Biochemist: What surface does the binder cover on this phage protein from Weissella?

Structural biologist: Mainly two strands and the loop joining them, where glutamates sit among hydrophobic side chains. The structures and binding effects here all come from computation, not measurement.

Biochemist: The target is: MKAIKKPIPVDVWQAVAEKQFNGKTFIVIDGADPDEVKKLVAEGYKSIGNQKDLHFEVETLEGTMRGEIDDYLVRGVQGELYVIKKYIFEQTYDVIG

The starting binder, an antibody Fv, is: VH: QVQLVQSGGGLVQPGGSLRVSCAASGFTIGDYGMDWVRQAPGKGFEWVGRSGREEHGGTTEYAASVRGRFTISRHTSEDLLYLELNTVKTEDTAVYFCARHSVTRTPDKPRSSGLGIWGQGTMVTVSS VL: DIQMTQSPSSVSASVGDRVIITCRASQGINNKLAWYQQKPGRAPRLLIYDASNLHSGVPSRFSGRGSGTEFTLTINSLQPEDFATYYCQQRFHSSYTFGGGTKVEIK

The two are predicted to dock like this:
Amino acid sequence: MKAIKKPIPVDVWQAVAEKQFNGKTFIVIDGADPDEVKKLVAEGYKSIGNQKDLHFEVETLEGTMRGEIDDYLVRGVQGELYVIKKYIFEQTYDVIG
Amino acid sequence: QVQLVQSGGGLVQPGGSLRVSCAASGFTIGDYGMDWVRQAPGKGFEWVGRSGREEHGGTTEYAASVRGRFTISRHTSEDLLYLELNTVKTEDTAVYFCARHSVTRTPDKPRSSGLGIWGQGTMVTVSS
Amino acid sequence: DIQMTQSPSSVSASVGDRVIITCRASQGINNKLAWYQQKPGRAPRLLIYDASNLHSGVPSRFSGRGSGTEFTLTINSLQPEDFATYYCQQRFHSSYTFGGGTKVEIK
Repeated sequence: MKAIKKPIPVDVWQAVAEKQFNGKTFIVIDGADPDEVKKLVAEGYKSIGNQKDLHFEVETLEGTMRGEIDDYLVRGVQGELYVIKKYIFEQTYDVIG
Repeated sequence: QVQLVQSGGGLVQPGGSLRVSCAASGFTIGDYGMDWVRQAPGKGFEWVGRSGREEHGGTTEYAASVRGRFTISRHTSEDLLYLELNTVKTEDTAVYFCARHSVTRTPDKPRSSGLGIWGQGTMVTVSS
Repeated sequence: DIQMTQSPSSVSASVGDRVIITCRASQGINNKLAWYQQKPGRAPRLLIYDASNLHSGVPSRFSGRGSGTEFTLTINSLQPEDFATYYCQQRFHSSYTFGGGTKVEIK
């Protein structure tokens, strides 16, 4: 028997690099307003501002997981946060909103 | 019964390669985050790397000390986790443990609570 | 990396004693600290997660406290089977780091 999983929409954001007025670069969650960022931080997201190693990290079911610039942060159907690589996201997801 | 049983290891010359294996029993390895952690003789622990679930892209992360030399992989249908040690150095001499993340429920979402299941350890000795 | 510093490096105690082990992080890690017990020749055993929560099957004589940068593991009424080395571990960053260990020896 073959089946296709029901497509259930999830919330997704791309982590992007942004230069601040002080000349330093940090990772921001593209398209998230300050209240959504605050919520994501409470859920286990954090931006790592080391200028030699900019990245983000997320508390997930698999532990604290590392995401790189341009990778995606996803809130899954059970409310769990996880990271997906940019190229995998582009191959496996349709953006609907 | 939930357990991790390790195999492989042994003596290897500097610059050589070997593979250590970790077999899951009583659970499906593909459903969990898995870590490798090592302990040099008479010393504490050093995290080696992490393998994420295939459902979330199967990403891996490595400690800086081993990045580019070690590879974590899975044979999920057989419930196996591997650590391939390449271009080994004497400072890689250690007991290597595989470990599974345990999960807690929280009010907002489930997440890892730490490394709750450990294999028995596999000794790797790098000696010229 | 976040450095984890344990003290003392060792302690000798009698059965029934209270033993307190301290762990300090080089930066704030909220409550993302775990404690492990390791007996010689054995794999570690998770005791405490998120600074204060007992892992399943761990005796209630073990307890944890702390947040931020300072944490303690307490063994109330030390038992003979508690002879072991204890390690703290931060899980705040993806690159996990461990304390240097505290060896508990029974007098």

I number each chain sequentially and mark binder residues HC for heavy and LC for light. Would LC S94Q make the binder better?

Structural biologist: Probably not; it looks far worse. LC S94, in CDR-L3, hydrogen-bonds to target E57 through both backbone and side chain, and rests against target T64 and M65. With glutamine, no reliable pose emerges. I infer that the longer side chain cannot reproduce serine's close fit.

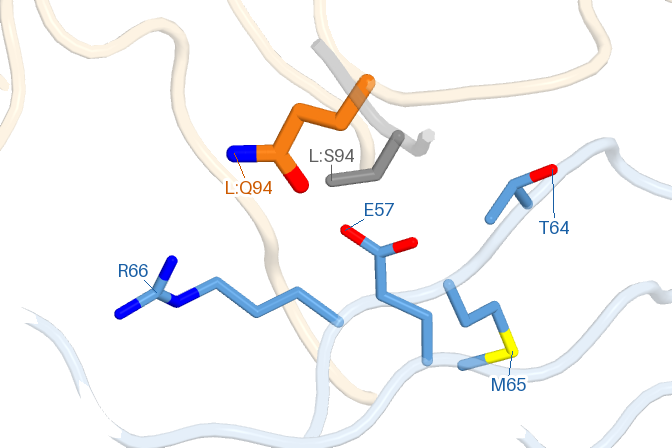
LC S94Q beside target E57, T64, M65 and R66, with the old side chain gray, the new one orange and the target's residues blue. Here and below, any dashes link polar atoms that lie close in one sampled model; the text counts only contacts that most of the models share.

Biochemist: How would you classify HC G52N with LC Y96I: affinity-enhancing, affinity-reducing or neutral?

Structural biologist: Affinity-reducing, by prediction. HC G52, in CDR-H2, only grazes target E62 and M65, as LC Y96 does target G63 and T64. The mutant's placement is uncertain, and those light contacts do not reveal which edit is responsible.

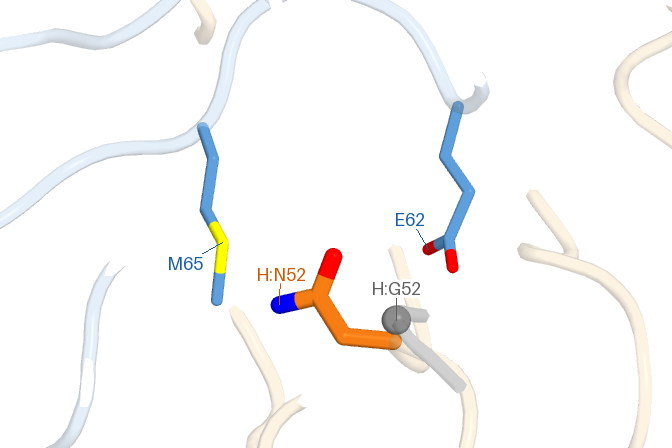
HC G52N with target E62 and M65.

Biochemist: What do LC R91Y and LC S94K together mean for target engagement?

Structural biologist: Probably much weaker engagement. The backbone of LC R91 hydrogen-bonds to target T64, close to where LC S94 holds target E57, and the mutant finds no convincing pose. Lysine might seem a natural partner for glutamate, but it may be too long here. Either edit could be at fault.

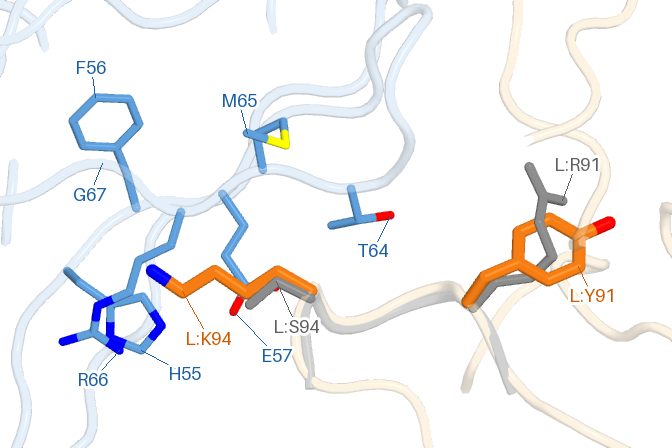
LC R91Y and S94K, overlaid on the earlier pose, near target E57, T64 and M65.

Biochemist: Does HC G57R make the association less stable?

Structural biologist: No, predicted stability is about the same. Arginine, like glycine, merely brushes target I88, suggesting an edge position with room to spare. Elsewhere, HC R53 gains a salt bridge to target E80, while HC K109 loses its packing against target E43. The starting design remains the running best.

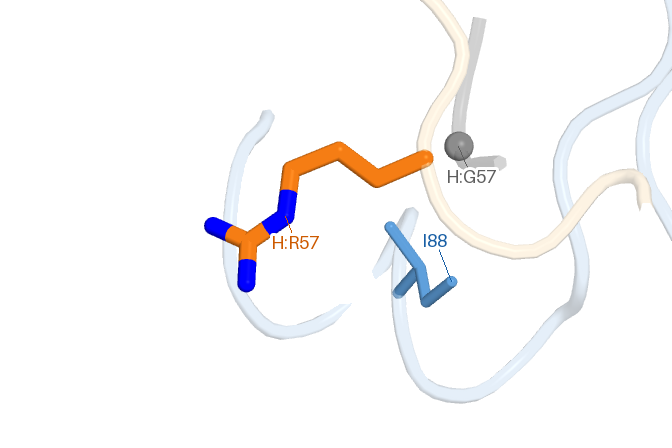
HC G57R with target I88.

Biochemist: Would HC S112N with LC S94K improve the binder?

Structural biologist: Probably not; it looks far worse. HC S112, in CDR-H3, makes a backbone-to-backbone hydrogen bond with target T60, but the mutant cannot be placed reliably. Another large loss involving LC S94 makes me suspect the lysine, though this pair cannot separate the edits.

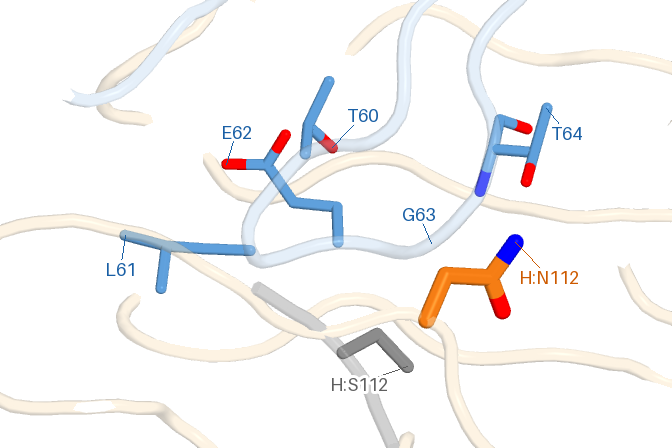
HC S112N, overlaid on the earlier pose, near target T60, L61 and E62.

Biochemist: Is LC H93F affinity-enhancing, affinity-reducing or neutral?

Structural biologist: Affinity-enhancing in the prediction, and it becomes the running best. Histidine lies against target E57, whereas phenylalanine packs against target K46 and I48. The nonpolar ring plausibly suits the isoleucine and the hydrocarbon stem of the lysine.

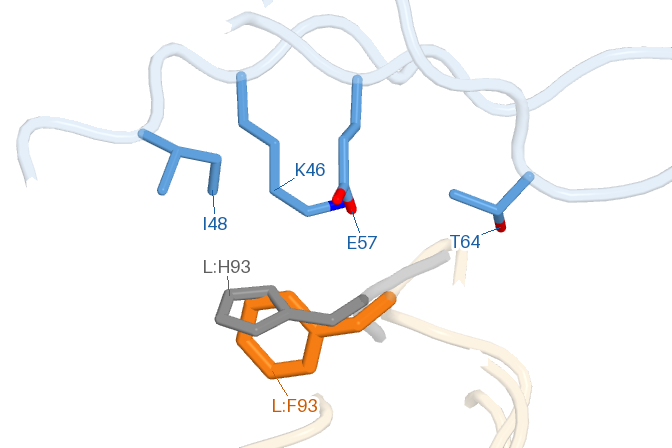
LC H93F with target K46, I48, E57 and T64.

Biochemist: What happens to engagement with HC S113A and LC F92W?

Structural biologist: Probably stronger engagement, so both join the running best. HC 113 has no lasting target contact as serine or alanine. LC W92 keeps phenylalanine's packing and backbone hydrogen bond with target K46. Elsewhere, HC H101 gains packing on target G63, but HC E61 approaches the like-charged target E57, LC S94 leaves target M65, and LC Y96 loses a hydrogen bond to target T64. These mixed changes do not explain the gain, and neither edit can take sole credit.

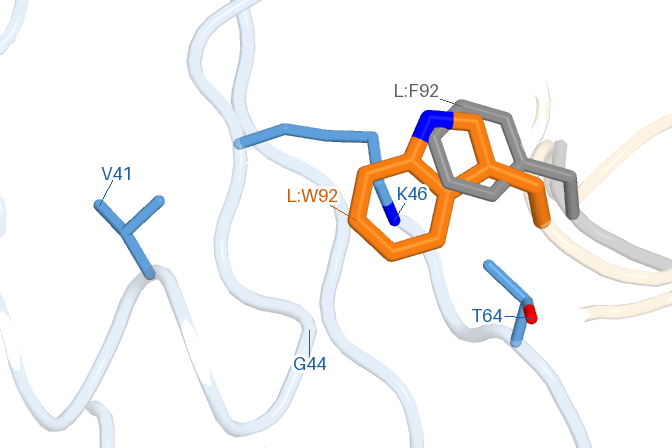
LC F92W with target V41, G44, K46 and T64.

Biochemist: Does LC F93H make the association less stable?

Structural biologist: Yes, the modelled association becomes less stable. Histidine still reaches target I48 but gives up target K46, and LC S94 loses its packing against target E57. This supports the idea that the larger, less polar ring fits better, so phenylalanine stays.

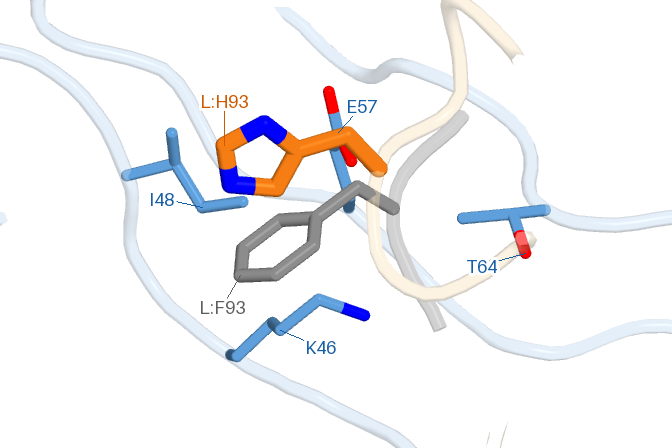
LC F93H with target K46, I48, E57 and T64.

Biochemist: Would HC S112N on its own make the binder better?

Structural biologist: Probably, yes, and it enters the running best. By now the serine only skims target E59, T60 and L61. Asparagine hydrogen-bonds to the backbone of target T60 and L61, and HC H56 gains packing against target E62. The amide seems to reach groups that serine cannot. This also points toward LC S94K as the trouble in the earlier pair, although the background differs.

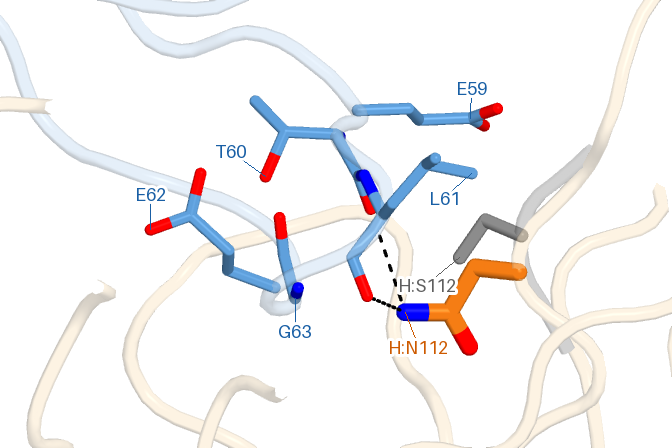
HC S112N with target E59, T60, L61 and E62.

Biochemist: How would you classify LC S94D?

Structural biologist: Predicted to be strongly affinity-reducing. Serine hydrogen-bonds to target E57 and nestles against it and target T64; aspartate leaves no dependable pose. Charge repulsion may contribute, but neutral glutamine also fares badly, so the likelier common need is a small hydrogen-bond donor.

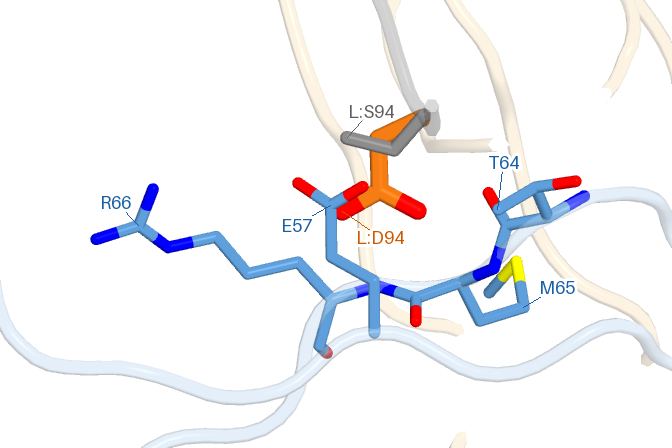
LC S94D, overlaid on the earlier pose, near target E57, T64, M65 and R66.

Biochemist: What is the consequence of HC R53I for engagement?

Structural biologist: Probably no change, so arginine stays. Both residues pack against target E62 and hydrogen-bond to it through their backbone, while HC K109 picks up packing against target E43. The positive charge at this CDR-H2 position appears dispensable.

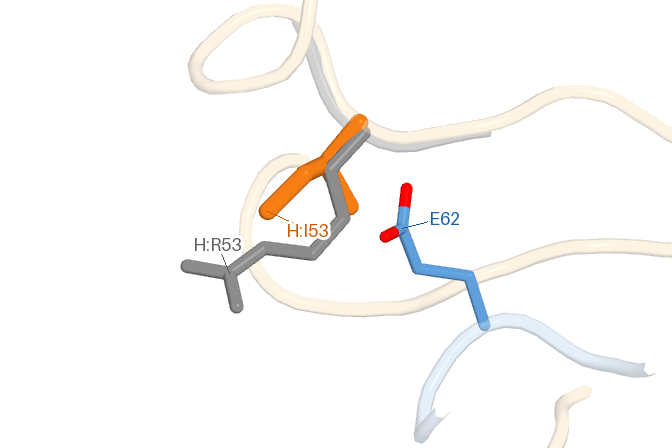
HC R53I with target E62.

Biochemist: Does HC G52V destabilize the complex?

Structural biologist: No, computed stability is about the same. Valine packs against target E62 and M65, which glycine hardly reaches, and HC G33, R50 and R53 gain polar contacts with target E62. However, HC R50 loses its packing against target M65, as does HC E61 against target R66. Gains and losses may cancel, and the edit is not kept.

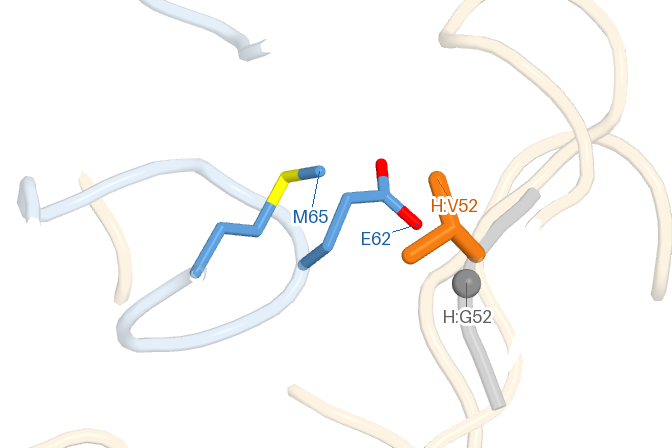
HC G52V with target E62 and M65.

Biochemist: Would LC K32H make a better binder?

Structural biologist: Probably not; it looks far worse. LC K32, in CDR-L1, lies along target E59 and forms a salt bridge with it. With histidine, the pose becomes uncertain. Being shorter and mostly uncharged, histidine presumably cannot replace that pairing.

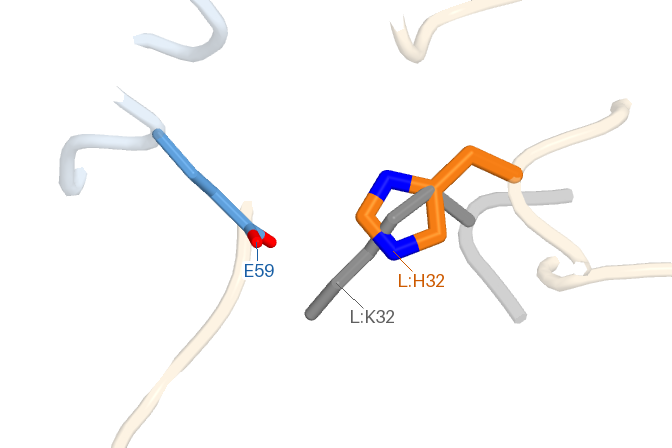
LC K32H with target E59.

Biochemist: Where does HC G57D with LC F93R fall: enhancing, reducing or neutral?

Structural biologist: Strongly affinity-reducing, as modelled. HC G57 has only its faint contact with target I88, while LC F93 covers target K46 and I48. The mutant has no trustworthy pose. Arginine would put a positive charge beside that lysine and remove the ring, which makes it my suspect, but the aspartate is not cleared.

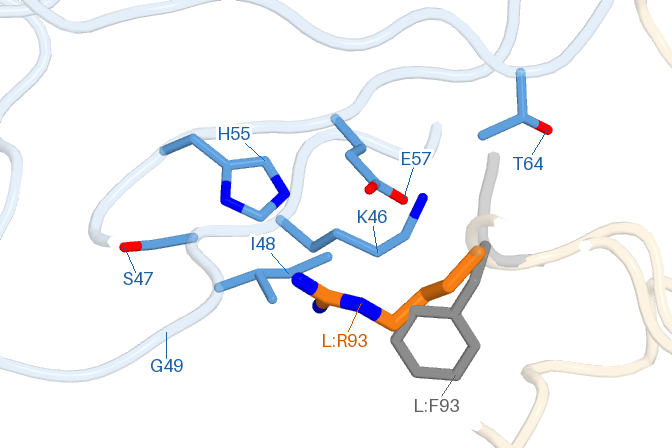
LC F93R, overlaid on the earlier pose, near target K46, I48 and E57.

Biochemist: What do you expect of HC V103Y for engagement?

Structural biologist: Probably much weaker engagement. Valine, in CDR-H3, packs against target L61. Tyrosine keeps that contact and adds packing and a hydrogen bond with target E62, and HC R53 and N112 also gain contacts with this loop. Yet packing is lost between HC R50 and target M65, HC H56 and target E62, and HC H101 and target G63. The bulky ring may disturb its neighbours' fit, so new contacts alone do not promise improvement.

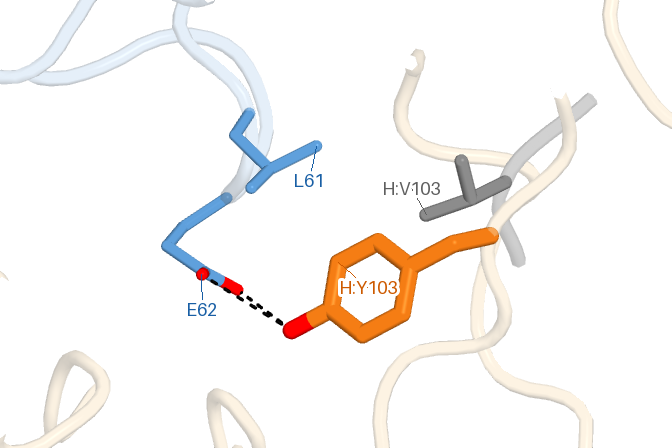
HC V103Y with target L61 and E62.

Biochemist: Does HC R53P make the association less stable?

Structural biologist: Yes, it is predicted to become less stable. Proline still touches target E62, but the backbone hydrogen bond disappears. HC H56 also loses its packing there, and HC K109 loses both a salt bridge to target E43 and an unfavorable approach to target R75. Proline has no backbone NH and restricts loop shape, which could explain why it differs from isoleucine.

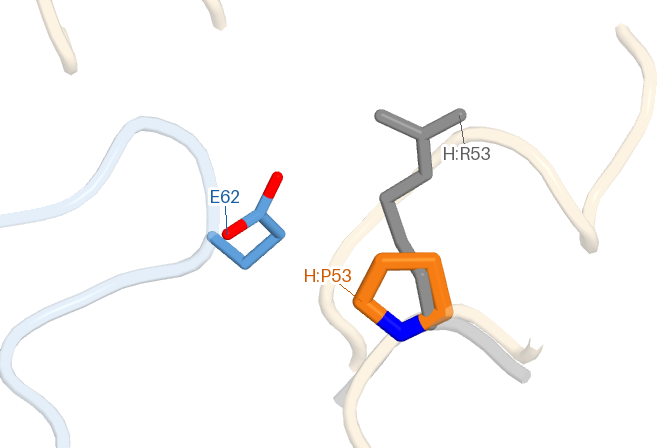
HC R53P with target E62.

Biochemist: Would HC R53K make the binder better?

Structural biologist: Probably not; it looks unchanged, and arginine stays. Lysine preserves both the packing and the backbone hydrogen bond with target E62, consistent with the backbone mattering more than the side chain.

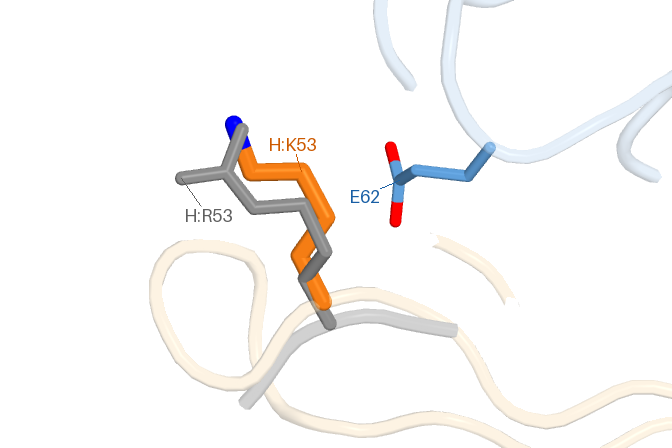
HC R53K with target E62.

Biochemist: Which design is best overall?

Structural biologist: The one carrying HC S112N and S113A with LC F92W and H93F. It is predicted to be far better than the start, with a confidently modelled interface.

Its sequence is: VH: QVQLVQSGGGLVQPGGSLRVSCAASGFTIGDYGMDWVRQAPGKGFEWVGRSGREEHGGTTEYAASVRGRFTISRHTSEDLLYLELNTVKTEDTAVYFCARHSVTRTPDKPRNAGLGIWGQGTMVTVSS VL: DIQMTQSPSSVSASVGDRVIITCRASQGINNKLAWYQQKPGRAPRLLIYDASNLHSGVPSRFSGRGSGTEFTLTINSLQPEDFATYYCQQRWFSSYTFGGGTKVEIK

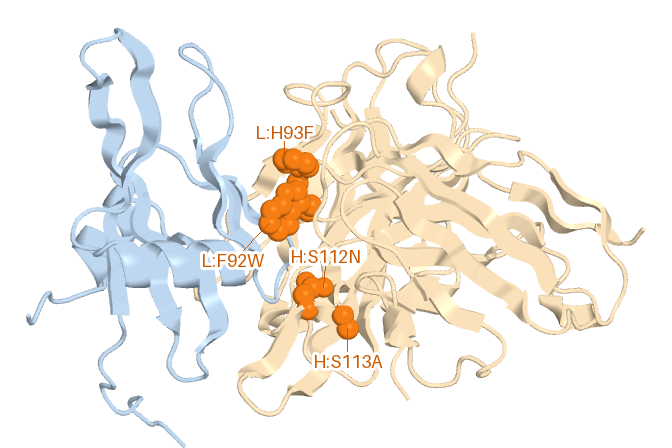
The whole final complex, with the target pale blue, the binder pale orange and side chains that differ from the start as orange spheres.

Biochemist: So what does this target want from a binder?

Structural biologist: Along the strands, the predictions favor serine at LC 94 for target E57, lysine at LC 32 for target E59, and phenylalanine at LC 93 over target K46 and I48. Tryptophan at LC 92 lies against target G44, K46 and E59, though its benefit is not separated from that of HC A113.

At the loop, they favor asparagine at HC 112 for the backbone of target T60 and L61, and compact valine at HC 103 against that leucine. HC H56 and H101 hold target E62, while HC R50 and LC R91 hydrogen-bond to target T64. HC 53 accepts arginine, lysine or isoleucine, all of which keep its backbone bond to target E62.

The predictions argue against longer or charged residues at LC 94, histidine at LC 32 or 93, tyrosine at HC 103 and proline at HC 53.